The starting design is a 78-residue helical minibinder that lays its first helix across the target, a CheW-like domain-containing protein from Halioglobus sp. All structures and binding effects described here are computed rather than measured, and may be mistaken.

Target sequence: MTDETKLWCALIPCSRTETWAVPQNCLAEIVTLHTDALQPPAQIIWRERTVPVLDLGGEEGPEWQQPHRDAGLVAVFLGLRGDDCEYWAVAIRGDGLKVAPLVPAEVEDAPGQARDYATAAFTFHGQLCQVPDLDSFQKKIAVSSMVA

Starting binder: QRSRPRFSLALLFELFLRSIPRRLKTGEIESFEEAYEIIKRLKDELSDETADLFESILRRAGETSPEFREIYERLRRQ

Predicted structure:
């Protein structure tokens, strides 16, 4: 039995129009928040840390709360070396996070569709994905969440 | 035909590599040898053309990181 290591990417639906794609090893944890709230909190306590939560979807996006109604998901990211943010999170909306192996033949660059915060955009199995500029984005989130 | 753009793949590989020093700092990767094995395993699972791209990204990371330079040179010896 061979258990092969691959570049597994997380596909994270963040809003109606934006799905992030990152290597799975950029994520520290997928956290289930047990709550009856319909929108994600601005921060969570995770491993005894206060971790800010970004919500790209807002009140008009796909539902944040999962089908079981008493839970919602956030993805906790590792802060990259050289910034003040050790960890930060993004709300997972829609049908939830998917994990897929990198298959080069199925990746098609779509540079004209990259959002301002993204370094690149591509399609994969018909899904448009954004590769976020994690350094710039987490610095912006860290500043905003420190005020909150 | 190999006409597919590879820009996004290069960025995903770059993000993958940049996560490794962070995980060493937190202890989630316990040693340089473990980091080497993680990188080697990924390279070994890629097609030749994609592995060449990954190796070029690793080479560039090694220009500013002695750890990635050692990993790159060790992989080339295989």
């Amino acid at each position: 039995m061979t258990d092969e290591t691959k570049l597994w990417c997380a596909l994270i639906p963040c809003s109606r129009t934006e799905t992030w794609a990152v290597p799975q090893n950029c994520l520290a944890e997928i956290v289930t928040l047990h709550t009856d709230a319909l929108q994600p909190p601005a921060q969570i306590i995770w491993r005894e840390r206060t971790v800010p939560v970004l919500d790209l979807g807002g009140e008009e996006g796909p539902e944040w709360q999962q089908p079981h109604r008493d839970a919602g998901l956030v993805a906790v990211f590792l802060g990259l070396r050289g910034d003040d943010c050790e960890y930060w999170a993004v709300a997972i909306r829609g049908d939830g996070l998917k994990v897929a192996p990198l298959v080069p033949a199925e990746v098609e660059d779509a540079p004209g569709q990259a959002r301002d915060y993204a370094t690149a955009a591509f399609t994969f199995h018909g899904q448009l994905c954004q590769v976020p500029d994690l350094d710039s984005f987490q610095k912006k989130i860290a500043v905003s969440s420190m005020v909150a | 035909q190999r006409s597919r753009p590879r820009f996004s793949l290069a960025l995903l590989f770059e993000l993958f590599l940049r996560s490794i020093p962070r995980r060493l700092k937190t202890g989630e990767i316990e040693s340089f040898e473990e980091a080497y094995e993680i990188i080697k395993r990924l390279k070994d699972e890629l097609s030749d053309e994609t592995a060449d791209l990954f190796e070029s990204i690793l080479r560039r990371a090694g220009e500013t990181s002695p750890e990635f330079r050692e990993i790159y040179e060790r992989l080339r010896r295989q």

Residues belong to the binder unless marked as the target's. At the beginning of the first helix, Phe7 and Ser8 hydrogen-bond to target Asp109. In the middle, Leu12, Leu15 and Phe16 cover a nonpolar patch around target Pro23. Arg18 forms a salt bridge with target Asp135, while Arg22 and Arg23 hydrogen-bond to the target's backbone.

## Step 1: positions 7 and 9

Judged against the starting design, the p.Phe7Tyr + p.Leu9Met variant's predicted hold on the target is firmer. Tyr7 keeps the backbone hydrogen bond to target Asp109 and the contact with target Ala120. The flexible Met9 leaves target Pro104 for target Leu7 and Val107. Either edit could be responsible, and both carry forward into the parent, the best design so far.

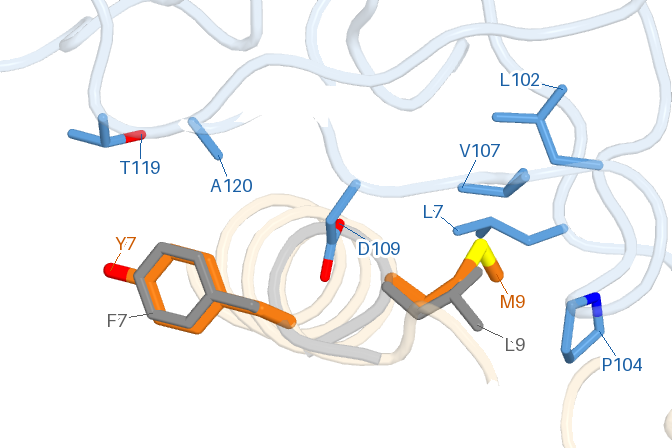
Edits p.Phe7Tyr + p.Leu9Met beside target Leu7, Val107 and Asp109, with old side chains gray, new ones orange and target residues blue. These views use one predicted model apiece and draw its polar contacts as dashes; some don't hold up in repeat predictions, and the text doesn't count them.

## Step 2: positions 7 and 22

In the p.Tyr7Pro + p.Arg22Glu variant, the modelled interaction is greatly weakened. Proline has no backbone NH to donate, and position 7 loses its bond to target Asp109. Glu22 still meets target Leu78 but loses the bond to the backbone of target Gly79. Either loss may matter in this parent, which is retained.

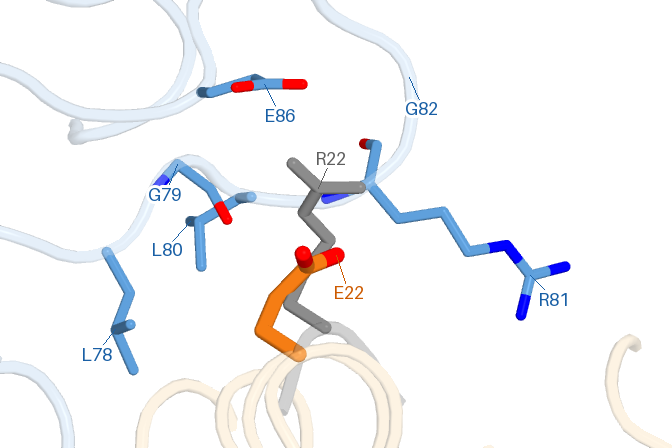
Edit p.Arg22Glu beside target Leu78, Gly79 and Leu80.

## Step 3: positions 5, 22, 45 and 50

Under p.Pro5Arg + p.Arg22Glu + p.Glu45Ser + p.Thr50Asp, predicted binding is severely impaired. Arg5 and Ser45 gain backbone hydrogen bonds to target Asp109 and Thr5 respectively, and Glu22 bonds to target Arg81 instead of Gly79. Asp50, in the third helix, brings a charge against nonpolar target Pro104. The added bonds apparently cannot offset the costs, and the parent stays.

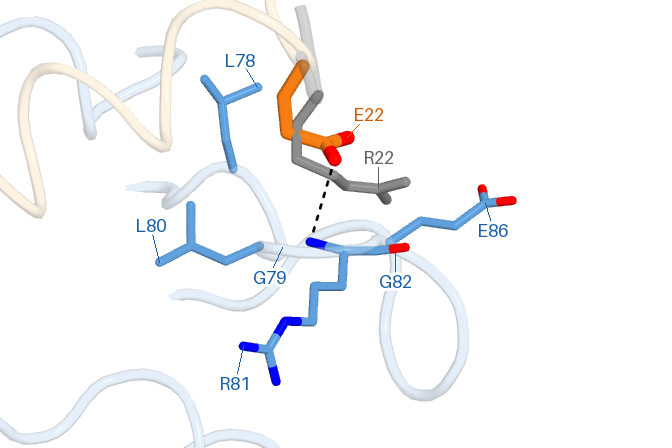
Edit p.Arg22Glu near target Gly79, Leu80 and Arg81.

## Step 4: positions 18 and 46

Carrying p.Arg18Asn + p.Leu46Thr, the binder is predicted to bind less well than the parent. Short, neutral Asn18 still touches target Leu80 but loses the salt bridge to target Asp135. Loop residue Thr46 only grazes target Thr5, where leucine rested. Both losses plausibly contribute, and neither edit is kept.

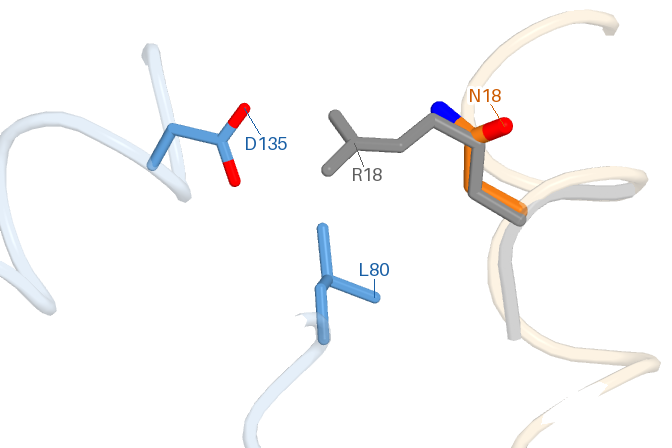
Edit p.Arg18Asn with target Leu80 and Asp135.

## Step 5: positions 13, 15, 22 and 42

For p.Phe13Trp + p.Leu15Gln + p.Arg22Val + p.Leu42Phe, computed binding is lower. Trp13 shifts from target Leu7 to target Pro104, while Phe42 adds target Thr5. Gln15 bonds to the backbone of target Pro132 but puts a polar amide against nonpolar target Pro23 and Leu134, a possible cost. Val22 cannot make arginine's hydrogen bond, and Phe16 loses its own to target Asn25. The parent stands.

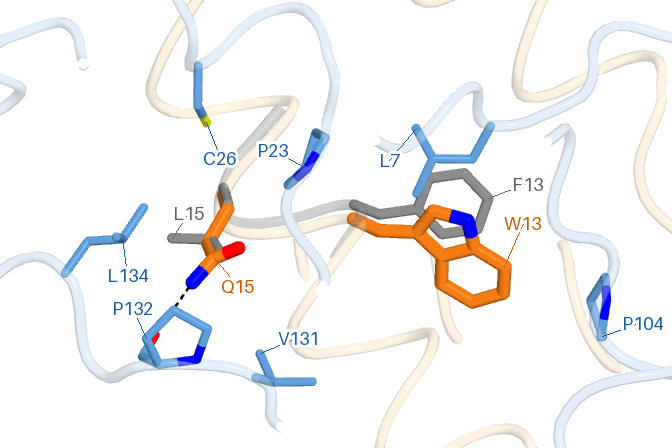
Edits p.Phe13Trp + p.Leu15Gln among target Leu7, Pro23, Pro104 and Leu134.

## Step 6: positions 9, 19, 26 and 63

Against the parent, the p.Met9Leu + p.Ser19Ala + p.Thr26Arg + p.Glu63Lys variant has a firmer predicted hold. Thr26 scarcely reaches target Leu78 and Tyr87, whereas the longer Arg26 lies against both and hydrogen-bonds to the tyrosine. Ala19 gives up a bond to target Asn25 yet stays against it and target Cys26. Leu9 returns to target Pro104, and Lys63 makes no lasting contact. Arg26 is a plausible contributor, though no edit is isolated. This variant becomes the parent.

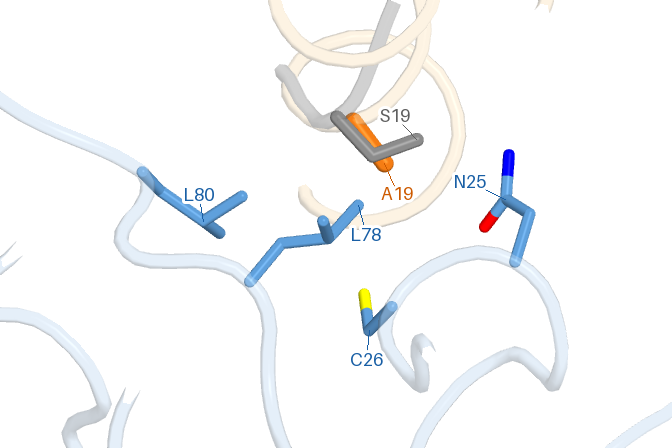
Edit p.Ser19Ala beside target Asn25 and Cys26.

## Step 7: positions 13, 19, 42 and 45

In the p.Phe13Tyr + p.Ala19Pro + p.Leu42Gln + p.Glu45Arg variant, the predicted interaction is much weaker. The binder cannot be placed reliably, so its new contacts are unknown. Proline may disrupt the first helix, and Tyr13 and Gln42 add polarity where the parent covers target Leu7. The edits are dropped.

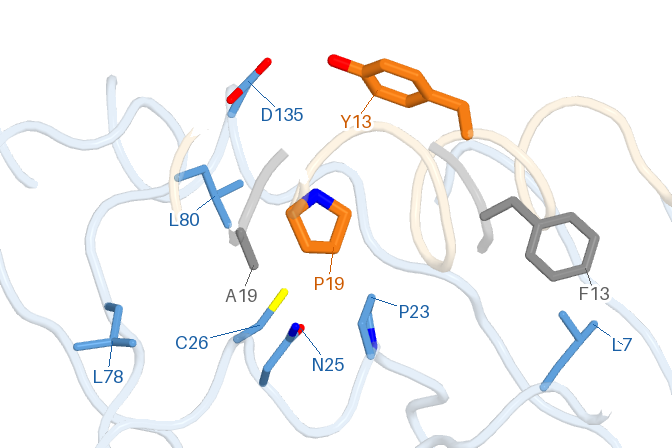
Edits p.Phe13Tyr + p.Ala19Pro with target Leu7, Asn25 and Cys26.

## Step 8: positions 2, 5, 12 and 28

Modelled binding under p.Arg2Lys + p.Pro5Ser + p.Leu12Trp + p.Glu28Ser is greatly impaired. Trp12 touches target Leu7 and Pro23 but abandons target Val22, Phe122 and Val131, suggesting that its rings do not fit leucine's site. Tyr7 also loses its bond to target Asp109. Ser5 meets target Val107, while Lys2 and Ser28 remain off the interface. The parent stays.

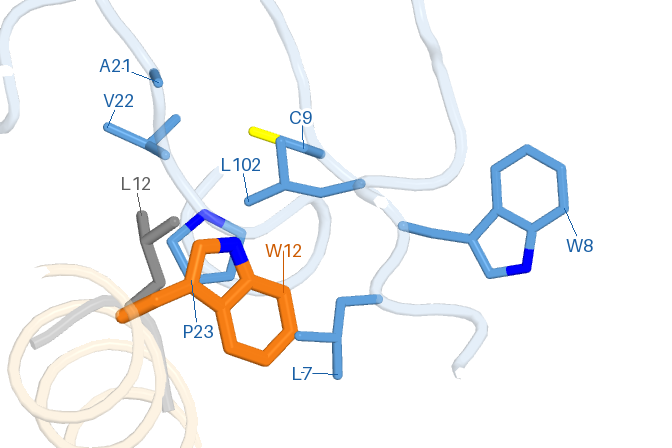
Edit p.Leu12Trp among target Leu7, Val22 and Pro23.

## Step 9: positions 12, 15, 23 and 50

Carrying p.Leu12Phe + p.Leu15Met + p.Arg23Met + p.Thr50Tyr, the binder is impaired in predicted binding. Phe12 and Met15 touch more of the nonpolar patch, and Tyr50 adds target Thr5. Met23, however, cannot reproduce arginine's bonds to the backbone of target Asn25 and Leu27. Wider contact need not mean better fit, and the variant is set aside.

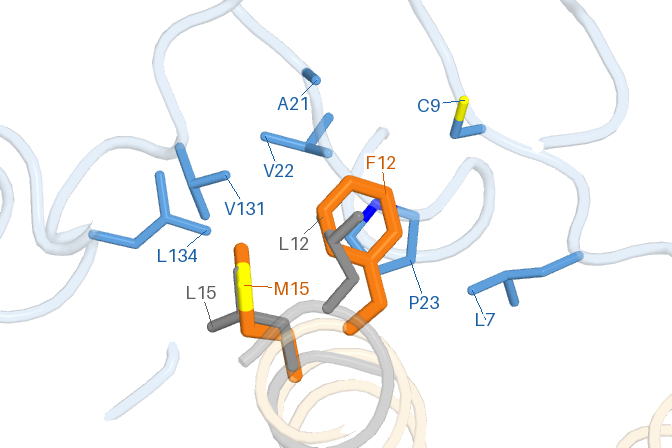
Edits p.Leu12Phe + p.Leu15Met over target Val22, Pro23, Val131 and Leu134.

## Step 10: positions 3, 18, 23 and 50

For p.Ser3Thr + p.Arg18Lys + p.Arg23Met + p.Thr50Ser, expected binding is far lower. Lys18 preserves the salt bridge to target Asp135, and Thr3 stays off the interface. Met23 again lacks the bonds to the target's backbone, and Ser50 lets go of target Pro104. The recurrence implicates position 23 without isolating it. Nothing carries forward.

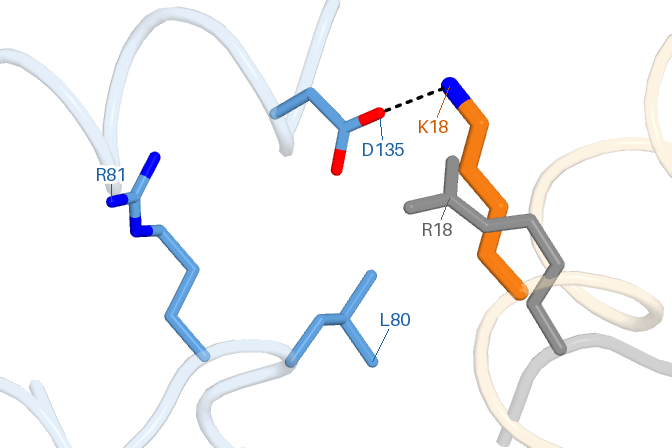
Edit p.Arg18Lys beside target Leu80, Arg81 and Asp135.

## Step 11: positions 7 and 22

Judged against the parent, the p.Tyr7Pro + p.Arg22Glu variant's predicted hold is about the same. Pro7 touches target Asp109 without bonding to it, while Glu22 loses the bond to target Gly79 but keeps one to target Gly82. This pair is costly in step 2, so context matters: perhaps Arg26 now secures this end of the helix. The parent is retained.

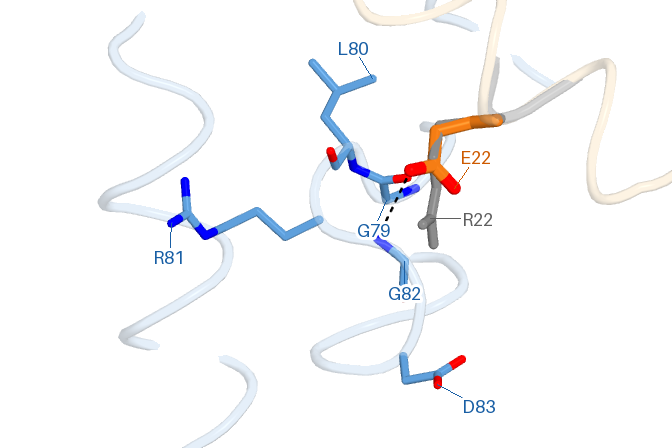
Edit p.Arg22Glu along target Gly79, Leu80 and Gly82.

## Step 12: positions 16 and 26

In the p.Phe16Lys + p.Arg26Ser variant, the computed interaction is sharply weakened. Lys16 bonds to the backbone of target Lys6 but loses the ring's contact with target Leu7, from which Phe13 also withdraws. Ser26 hardly reaches target Leu78 and Tyr87. Lost packing at both sites is a likely cause, and both edits are discarded.

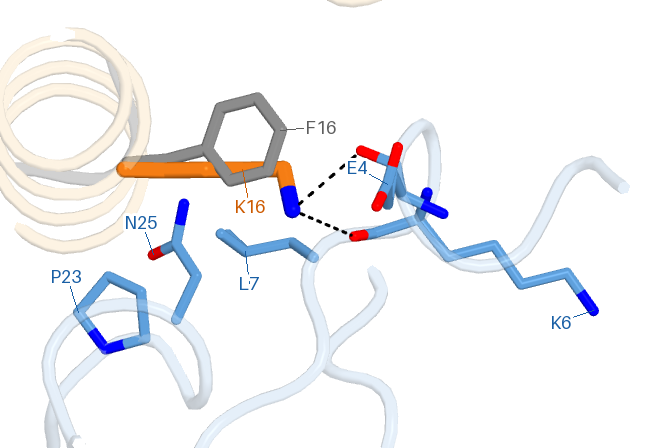
Edit p.Phe16Lys near target Lys6, Leu7 and Pro23.

## Step 13: positions 7, 19, 26 and 45

Under p.Tyr7His + p.Ala19Arg + p.Arg26Gln + p.Glu45Val, predicted binding is heavily impaired. His7 loses target Ala120, Gln26 only brushes target Leu78 and Tyr87, and Val45 shifts from target Lys6 to target Thr5. Bulky Arg19 gains a bond to the backbone of target Leu78, apparently too little compensation. The parent stands.

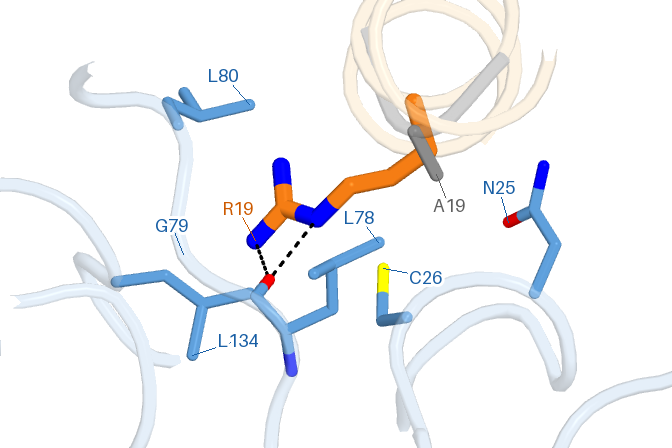
Edit p.Ala19Arg among target Asn25, Cys26, Leu78 and Leu80.

## Step 14: positions 7, 9, 25 and 47

Carrying p.Tyr7Leu + p.Leu9Glu + p.Lys25Tyr + p.Ser47Lys, the binder is expected to bind far less well. No dependable bound arrangement emerges. Judging from the parent, Glu9 would put a charge beside nonpolar target Pro104, and Tyr25 would forfeit a salt bridge to target Asp83. The edits are dropped.

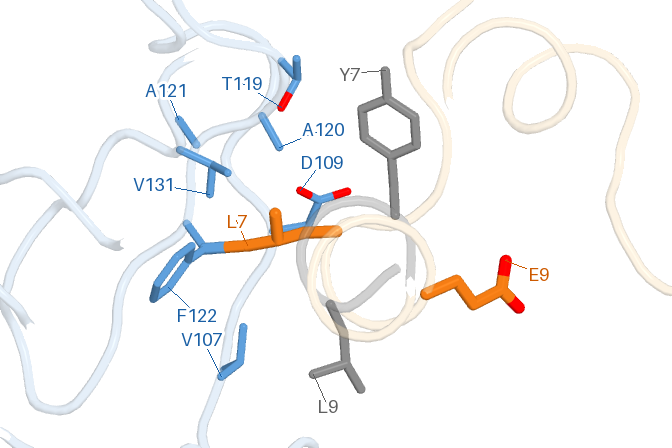
Edits p.Tyr7Leu + p.Leu9Glu with target Val107, Asp109 and Ala120.

## Step 15: positions 11 and 15

For p.Leu11Met + p.Leu15Gly, modelled binding is lower. Met11 keeps leucine's contacts with target Thr119 and Ala120. Gly15 has no side chain to cover target Pro23 and Leu134 and may also loosen the helix, making it the likelier cause. Neither is kept.

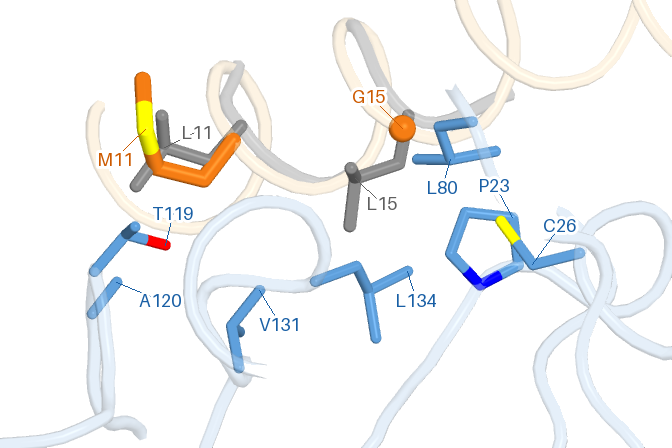
Edits p.Leu11Met + p.Leu15Gly beside target Pro23, Thr119, Ala120 and Leu134.

## Step 16: positions 7, 22, 45 and 78

Against the parent, the p.Tyr7Arg + p.Arg22Glu + p.Glu45Ser + p.Gln78Glu variant's computed hold is neither clearly firmer nor looser. Arg7 keeps the backbone bond to target Asp109 and adds a bond to target Thr119. Glu22 retains only its contact with target Leu80, Ser45 eases away from target Lys6, and Glu78 lies off the interface. Gains and losses may cancel, and the parent stays.

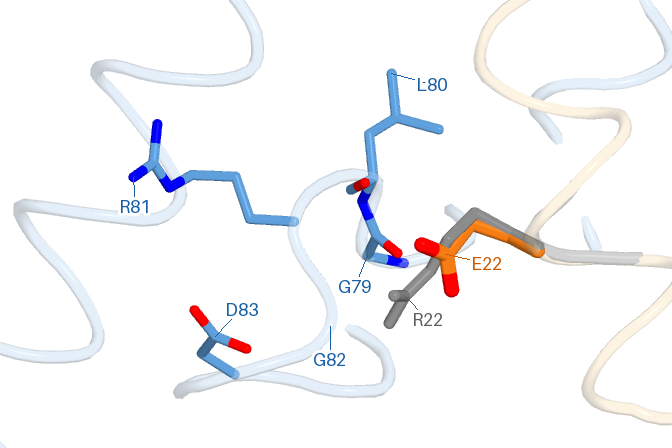
Edit p.Arg22Glu next to target Gly79, Leu80 and Gly82.

## Step 17: positions 13 and 22

In the p.Phe13His + p.Arg22Tyr variant, the predicted interaction is greatly weakened. Its placement is too uncertain to assign contacts. The more polar His13 may suit target Leu7 poorly, and the rigid Tyr22 may not fit the target loop that arginine binds. The parent is retained.

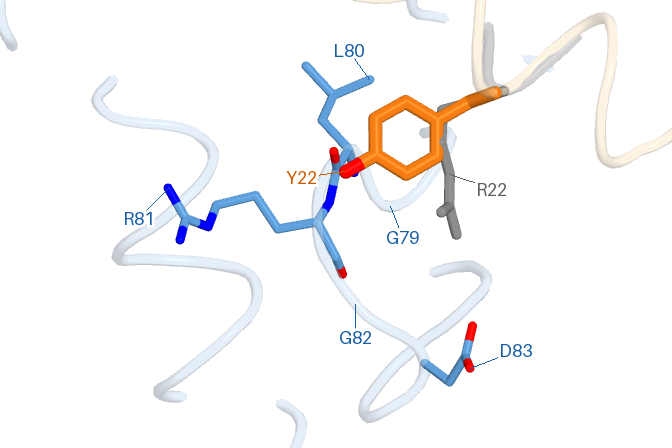
Edit p.Arg22Tyr, with the variant laid onto the parent's pose, near target Gly79, Leu80 and Gly82.

## The resulting design

The best design overall comes from step 6: QRSRPRYSLALLFELFLRAIPRRLKRGEIESFEEAYEIIKRLKDELSDETADLFESILRRAGKTSPEFREIYERLRRQ

It differs from the start by p.Phe7Tyr + p.Ser19Ala + p.Thr26Arg + p.Glu63Lys. Its predicted binding is far better, and its interface is modelled with confidence.

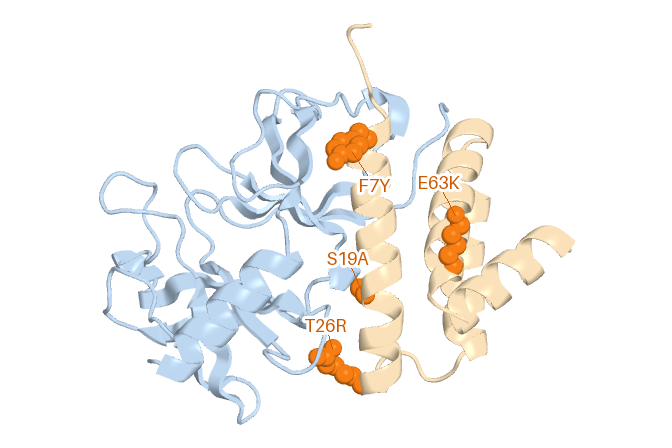
The final complex, with the target pale blue, the binder pale orange and side chains that differ from the start as orange spheres.

## What the target wants

The predictions favor one intact helix with a nonpolar middle and polar anchors on either side, although grouped edits leave each position's role an inference. In the middle, they favor leucines at 12 and 15 and phenylalanines at 13 and 16, over the patch around target Leu7 and Pro23. Position 9 does best nonpolar and position 19 small. Tyr7 and Ser8 bond to target Asp109 at one end. Toward the other, arginine is favored at 18 for target Asp135, at 23 for the backbone of target Asn25 and Leu27, and at 26 for target Leu78 and Tyr87.

Positions 7 and 22 accept some substitutions in the final design. The predictions argue against polar or charged groups on the nonpolar face, aromatic bulk at 12, glycine or proline in mid-helix, and shorter, neutral replacements for the three anchoring arginines.